How can a small protein grip a surface made largely of loops, where greasy side chains lie among exposed backbone groups and a few polar residues? Nonpolar patches need covering, yet any polar group buried along the way needs a partner. This is the problem posed by a site on a RING-type domain-containing protein from Stentor coeruleus. Every structure and outcome below is computed rather than measured.

The target sequence is: MECPVCFALYDLESNQAVKLLCCHTVCKLCINLMKNNSGSINCPQCFKITSNINMIETCQSINRILLSRNQIIEDDARNANDEICILIRNIKNRFFELKVNRNDTVKKLKELVKNVEGIDTDAQWLLYNGRGLQNEDTIRNSNIRDGHIISLVVRSFGG

The starting binder, a 92-residue minibinder, is: SNILIMLVREARDRIANLKDGKLSKSDKEEILMLIDMIDDRLIELRKELSELKKEDIEDKDYKERMAFEINVEIVRYEAFKIRFKKALRDNN

Folding the sequences together gives this model.
């Protein structure tokens, strides 16, 4: 795993990864070189803005907790490419991010959406590339890639 | 251009794979040469950015995007240079 700006390999020391609100990563050095006077950064991969980048740096404590919980499964570091960030677009055209594993089911994805939006999973229609996602499919089988947008449609009866 | 980025990535990979963290004399000479090439490239990029900022481009979003792309490349080479200089200090 490497920084998309400087191509340096991420580590836990001098080249730590920072996750932007769009879920792409940039190393701390490149963030310091790229941030503007207001303390925001445009993502070098998708151009989306992350404000208050210092607050994003505090999210590394969450990553440390996750790493300590998975200490025995260091071999899952090879599977870090299976963790992706996706964007959910709601009916009001507002976005939120979800960190998911490519092996997660669409049903689990709907549970994560429920935790954010409060909408029952049975009322959720998730659309990707114009196709409805099936609960038993995985994110991998649906060909959903990192940074991609999934549209949330709330089921209503009648019209 | 593409040749410089290939050379700096190869040097980065060699530094990352150093046994005992020691740079040979040949490695140090190559790193110093790459820093000089990076400095030359940065002069070109900063000139491009300065000239872009002077252009009267009506589409300000387009101009901002172009400037951002140049700045990403500037940051890339600045980061390589910082890391190469650190490697020279640490592996003396």

In the starting model, the binder's first helix meets target E2 and F7. Its third helix runs from target F47, past the loop spanning P4 to A8, to a helical patch of L29, C30, L33 and M34. Each variant is compared with the parent, meaning the best design so far.

What follows from R65→T together with R76→Y? Both lie in the binder's third helix. R65 rests against target F47, while R76 lies over target V5 and F7 and hydrogen-bonds to the backbone of P4 and V5.

Result: The pair is predicted to be very harmful, and the parent stays. No reliable binding arrangement emerges. Tyrosine cannot reproduce arginine's array of hydrogen-bond donors, and threonine has little reach, so either replacement could be responsible.

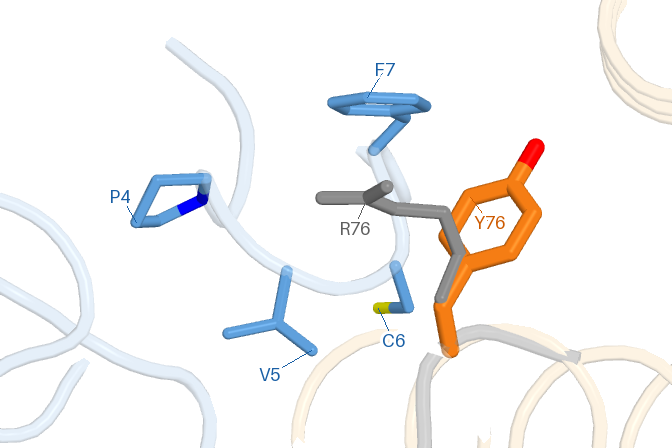
R76→Y is overlaid on the parent's pose near target P4, V5, C6 and F7, with the old side chain gray, the new one orange and target residues blue. Only one of the repeated predictions is pictured each time, with dashes for its possible hydrogen bonds; some don't hold up in repeat predictions, and the text doesn't count them.

How does R12→Y fare? In the binder's first helix, R12 forms a salt bridge with target E2 and a hydrogen bond to the backbone of F7.

Result: This replacement is predicted to be harmless but brings no gain, so it is not kept. Y12 only grazes target A8. The binder settles differently, with R76 gaining contact with target C6 and losing its bond to P4. R12's polar contacts appear dispensable here.

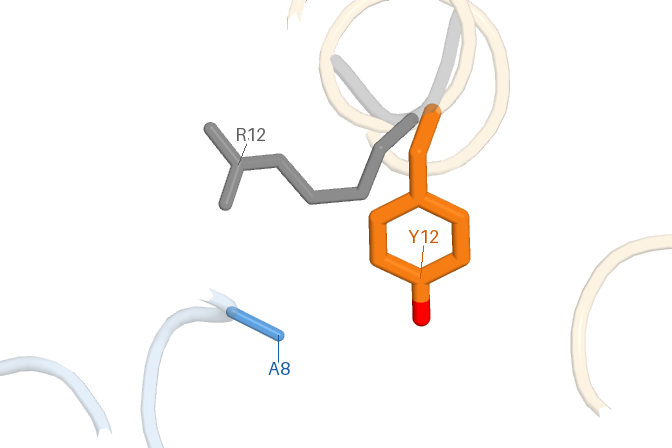
R12→Y is shown beside target A8, with the old binder overlaid on the new pose.

What if binder R12→E is combined with A79→T? R12 engages target E2 and F7, and A79, in the third helix, nestles against target C6 and L29.

Result: The combination is expected to hurt and is dropped. E12 has no lasting contact, while T79 retains alanine's partners. The binder moves, and its R83 trades target N15 and L29 for a hydrogen bond to the backbone of C6. Glutamate may be repelled by target E2, or branched threonine may crowd its neighbors; the two effects cannot be separated.

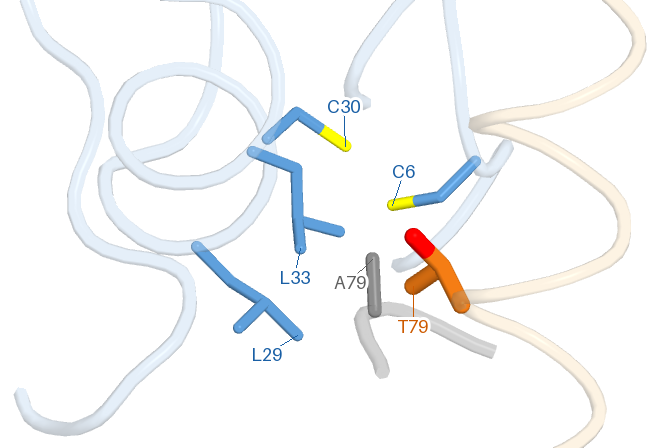
A79→T is shown with target C6, L29, C30 and L33.

Does E78→Q matter? This third-helix binder residue only brushes target L33.

Result: It is predicted to be helpful, and the variant becomes the parent. Q78 touches L33 just as lightly, although the binder repositions. Removing a charge beside a nonpolar patch may be favorable, but no new contact explains the gain.

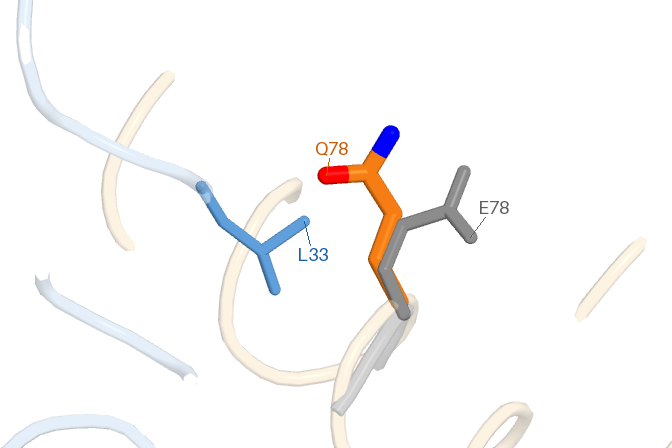
E78→Q is shown next to target L33.

What happens with A79→G and I82→V, both in the binder's third helix? In the parent, A79 meets target C6 and L29, and I82 covers target L29 and L33.

Result: Together they are expected to hurt badly, and neither is kept. Both positions lose hold of the target. In the altered pose, binder V75 leaves target C30 and binder R83 leaves N15 and L29. R12 regains a salt bridge to target E2 and R83 bonds to the C6 backbone, evidently without compensating. The smaller side chains probably leave the nonpolar patch uncovered, and glycine may also loosen the helix.

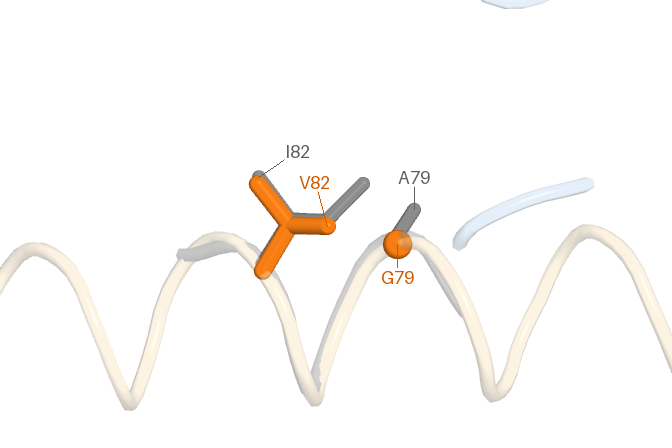
A79→G and I82→V are shown with the old binder overlaid on the new pose and no target residue close enough to draw.

How do K19→P and F68→H compare with the parent? Binder K19 sits in a loop with no regular target contact. F68, in the third helix, lies against target M34, N42, C43, P44 and F47.

Result: This pair is predicted to be helpful, and both replacements are carried forward. P19 stays clear of the target. H68 touches fewer residues, keeping N42 and F47, but adds a hydrogen bond to the backbone of C43. A ring that also offers a polar partner plausibly suits this spot, though proline may contribute by stiffening its loop.

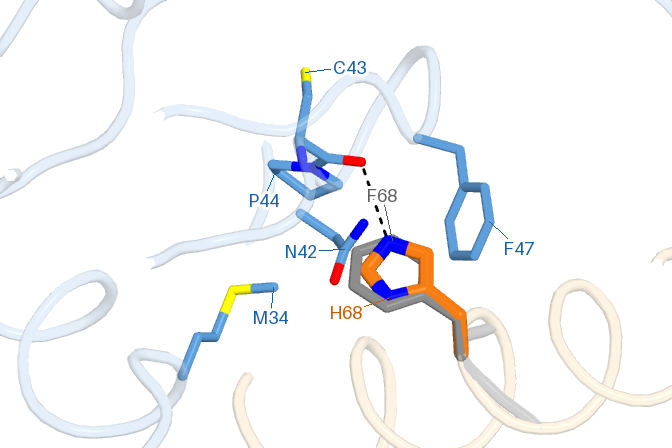
F68→H is shown among target M34, N42, C43, P44 and F47, with the old binder overlaid on the new pose.

What does the charge reversal R41→E do? R41 belongs to the binder's second helix and has no persistent contact with the target.

Result: The prediction is essentially unchanged, and the parent stands. E41 makes no contact either, which probably explains why its charge matters so little.

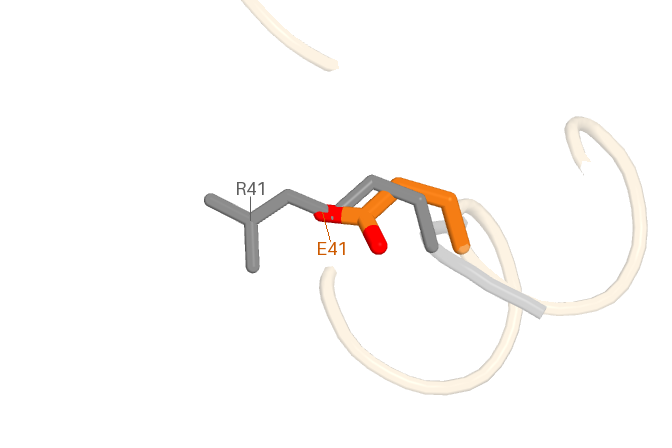
R41→E is shown with no target residue near enough to draw.

What is the effect of V72→A? In the binder's third helix, V72 fits against target V5 and P44.

Result: The replacement is predicted to be very harmful and is discarded. The model no longer places the binder with confidence. Valine's two methyl groups probably fill a space between two target loops that alanine leaves open. Because this replacement comes alone, the loss can be assigned to position 72.

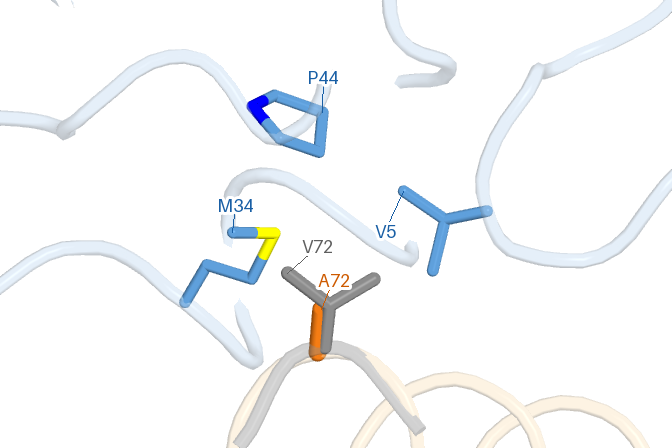
V72→A is overlaid on the parent's pose near target V5, M34 and P44.

What about E64→A with K85→E, both in the binder's third helix? E64 leans on target F47, whereas K85 has no stable partner on the target.

Result: These replacements are expected neither to help nor to hurt, so the parent remains. A64 just skims F47, and E85 stays out of contact. The contact from E64 seems peripheral.

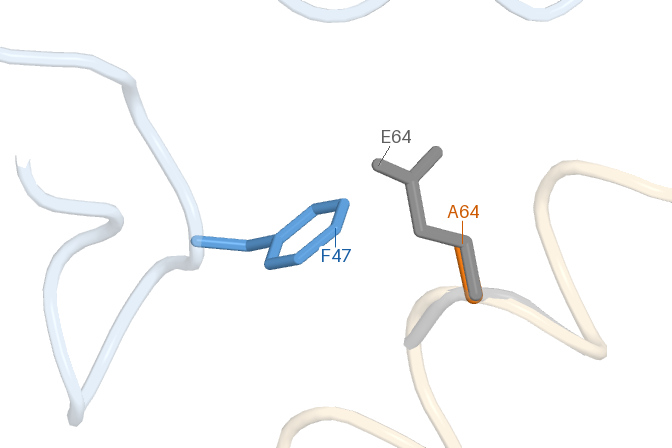
E64→A is shown beside target F47, with the old binder overlaid on the new pose.

And if binder E64→A is paired with E58→K instead? E64 touches target F47, and E58 lies in a binder loop without lasting target contact.

Result: The pair is predicted to be harmless, with no advantage, and is not adopted. K58 finds no partner, and A64 again meets F47 only faintly. Two different pairings now suggest that position 64 does not need a long side chain.

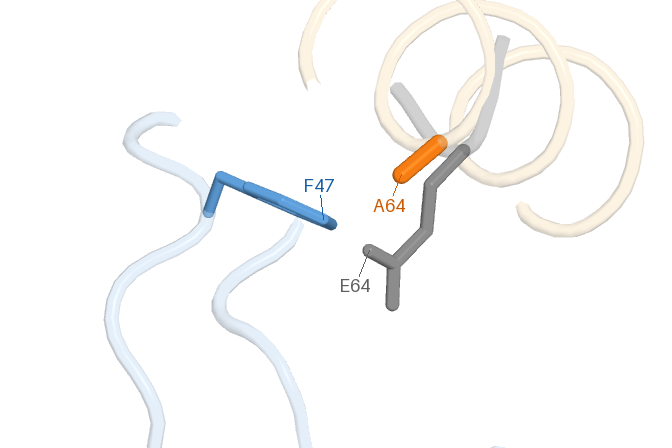
E64→A is shown with target F47.

How does the binder respond to R46→D and L52→V in its second helix? Neither original residue consistently touches the target.

Result: No real change is predicted, and the parent is retained. D46 and V52 also stay off the interface, which likely accounts for the tolerance.

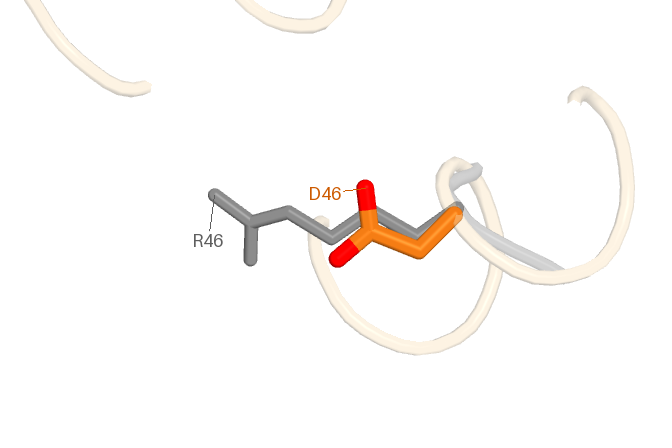
R46→D is shown with no target residue within drawing range.

What comes of K22→R with Y77→H? Binder K22 is in a loop and Y77 is in the third helix, and neither keeps up contact with the target.

Result: The two are expected to help, and this variant becomes the parent. Neither new side chain engages the target, but elsewhere binder R12 now lies against target F7, F80 against C6, and R83 against A8. A subtle adjustment within the binder may be responsible, though the contacts do not reveal how, or which replacement matters.

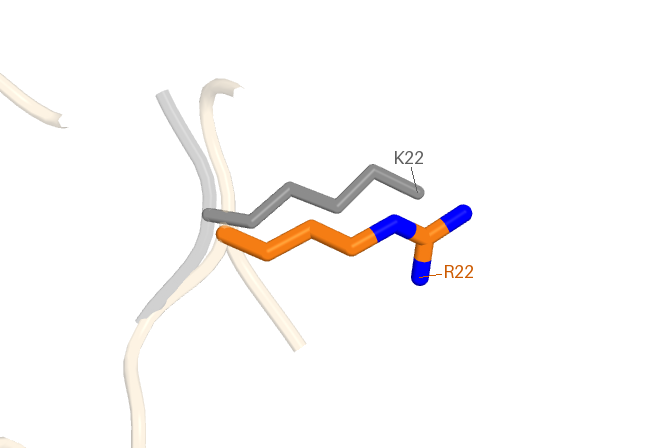
K22→R is shown with no target residue close enough to appear.

How does I82→W fare? In the binder's third helix, I82 spans target L29 and L33.

Result: Tryptophan is predicted to be harmful here, so isoleucine stays. W82 touches L29 but not L33, and binder R12 loses its packing against target F7. The broad, flat ring probably fits the two leucines less well. The earlier valine variant also fared poorly, albeit alongside glycine at 79, which suggests that shape counts for more than bulk.

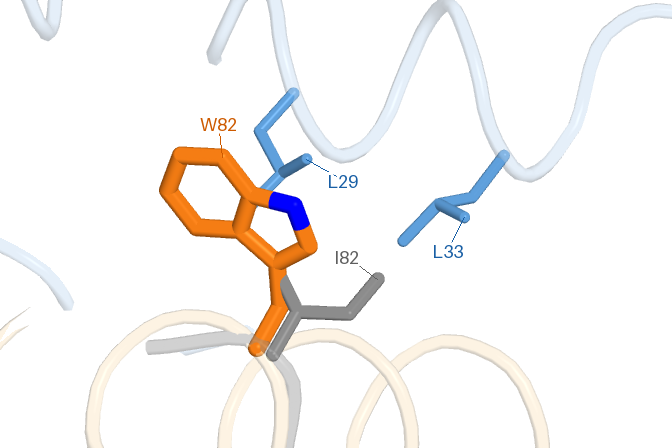
I82→W is shown with target L29 and L33.

What happens when R76→Y is joined by F80→L in the binder's third helix? R76 bonds to the backbone of target P4 and V5 and covers V5 and F7, while F80 sits against target C6 and F7.

Result: A large harmful effect is predicted, and the parent is kept. Y76 touches V5, C6 and F7 without the backbone bonds, and L80 loses contact. As the binder moves, its A79 gains target L29, but I5 leaves target F7 and R83 leaves A8. Nonpolar contact alone may not substitute for arginine's hydrogen bonds, although losing the F80 ring could matter too.

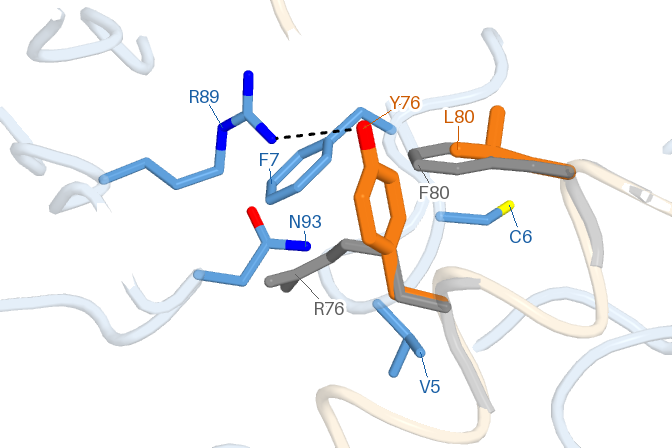
R76→Y and F80→L are shown with target V5, C6, F7, R89 and N93, with the old binder overlaid on the new pose.

What do R9→N and R76→H do together? R9, in the binder's first helix, forms a salt bridge with target E2 and rests on F7. Binder R76 holds the backbone of target P4 and V5 and also touches F7.

Result: They are expected to hurt severely and are rejected. No dependable pose is found. Both new side chains are shorter and largely uncharged, so they probably cannot reach and satisfy the same partners. Again, the share due to R76 is unknown.

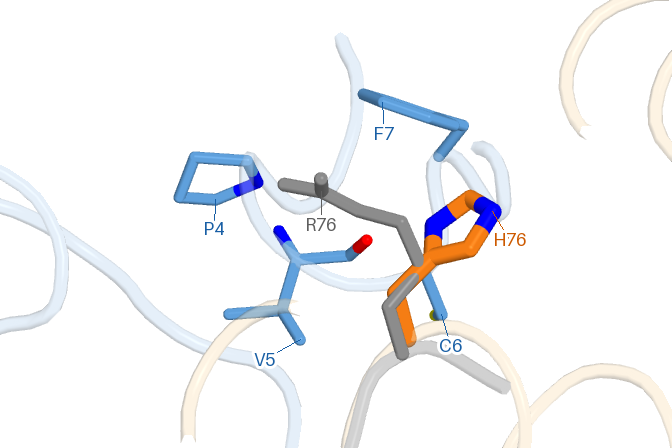
R76→H is overlaid on the parent's pose near target P4, V5, C6 and F7.

The best design overall carries K19→P, K22→R, F68→H, Y77→H and E78→Q. It is predicted to be far better than the start, with a confidently modelled interface.

Its sequence is: SNILIMLVREARDRIANLPDGRLSKSDKEEILMLIDMIDDRLIELRKELSELKKEDIEDKDYKERMAHEINVEIVRHQAFKIRFKKALRDNN

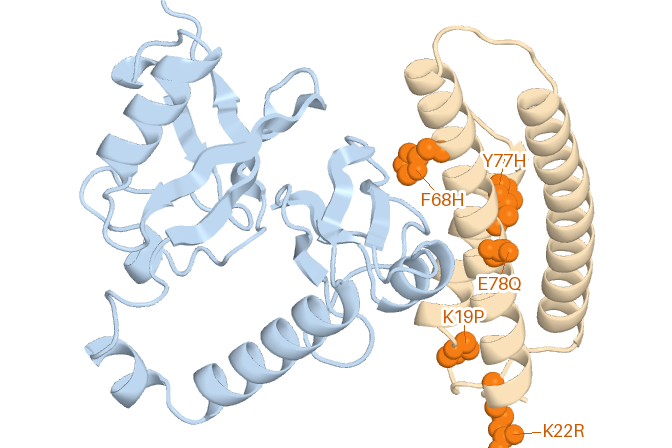
The whole final complex is shown with the target pale blue, the binder pale orange and the side chains that differ from the start as orange spheres.

For this target, the predictions favor a helix that lays well-fitted nonpolar side chains across the site, with hydrogen-bonding groups facing the exposed backbone. The clearest preferences are valine at binder position 72, against target V5 and P44, and isoleucine at 82, across target L29 and L33. Binder V75 covers target V5, C30, L33 and M34, while I5, R9, R12 and F80 gather around target F7. R9 also pairs with target E2, and R83 reaches A8, N15 and L29.

The predictions also favor arginine at binder position 76, bonded to the backbone of target P4 and V5. Every variant lacking it does much worse, though each carries a second replacement. Neutral glutamine is preferred to glutamate at 78, and histidine at 68 appears to suit the target's C43 backbone. Binder position 64 and the tested second-helix positions look tolerant. What the predictions disfavor is shrinking position 72, trimming 79 and 82 together, putting tryptophan at 82, or combining an acid at 12 with threonine at 79.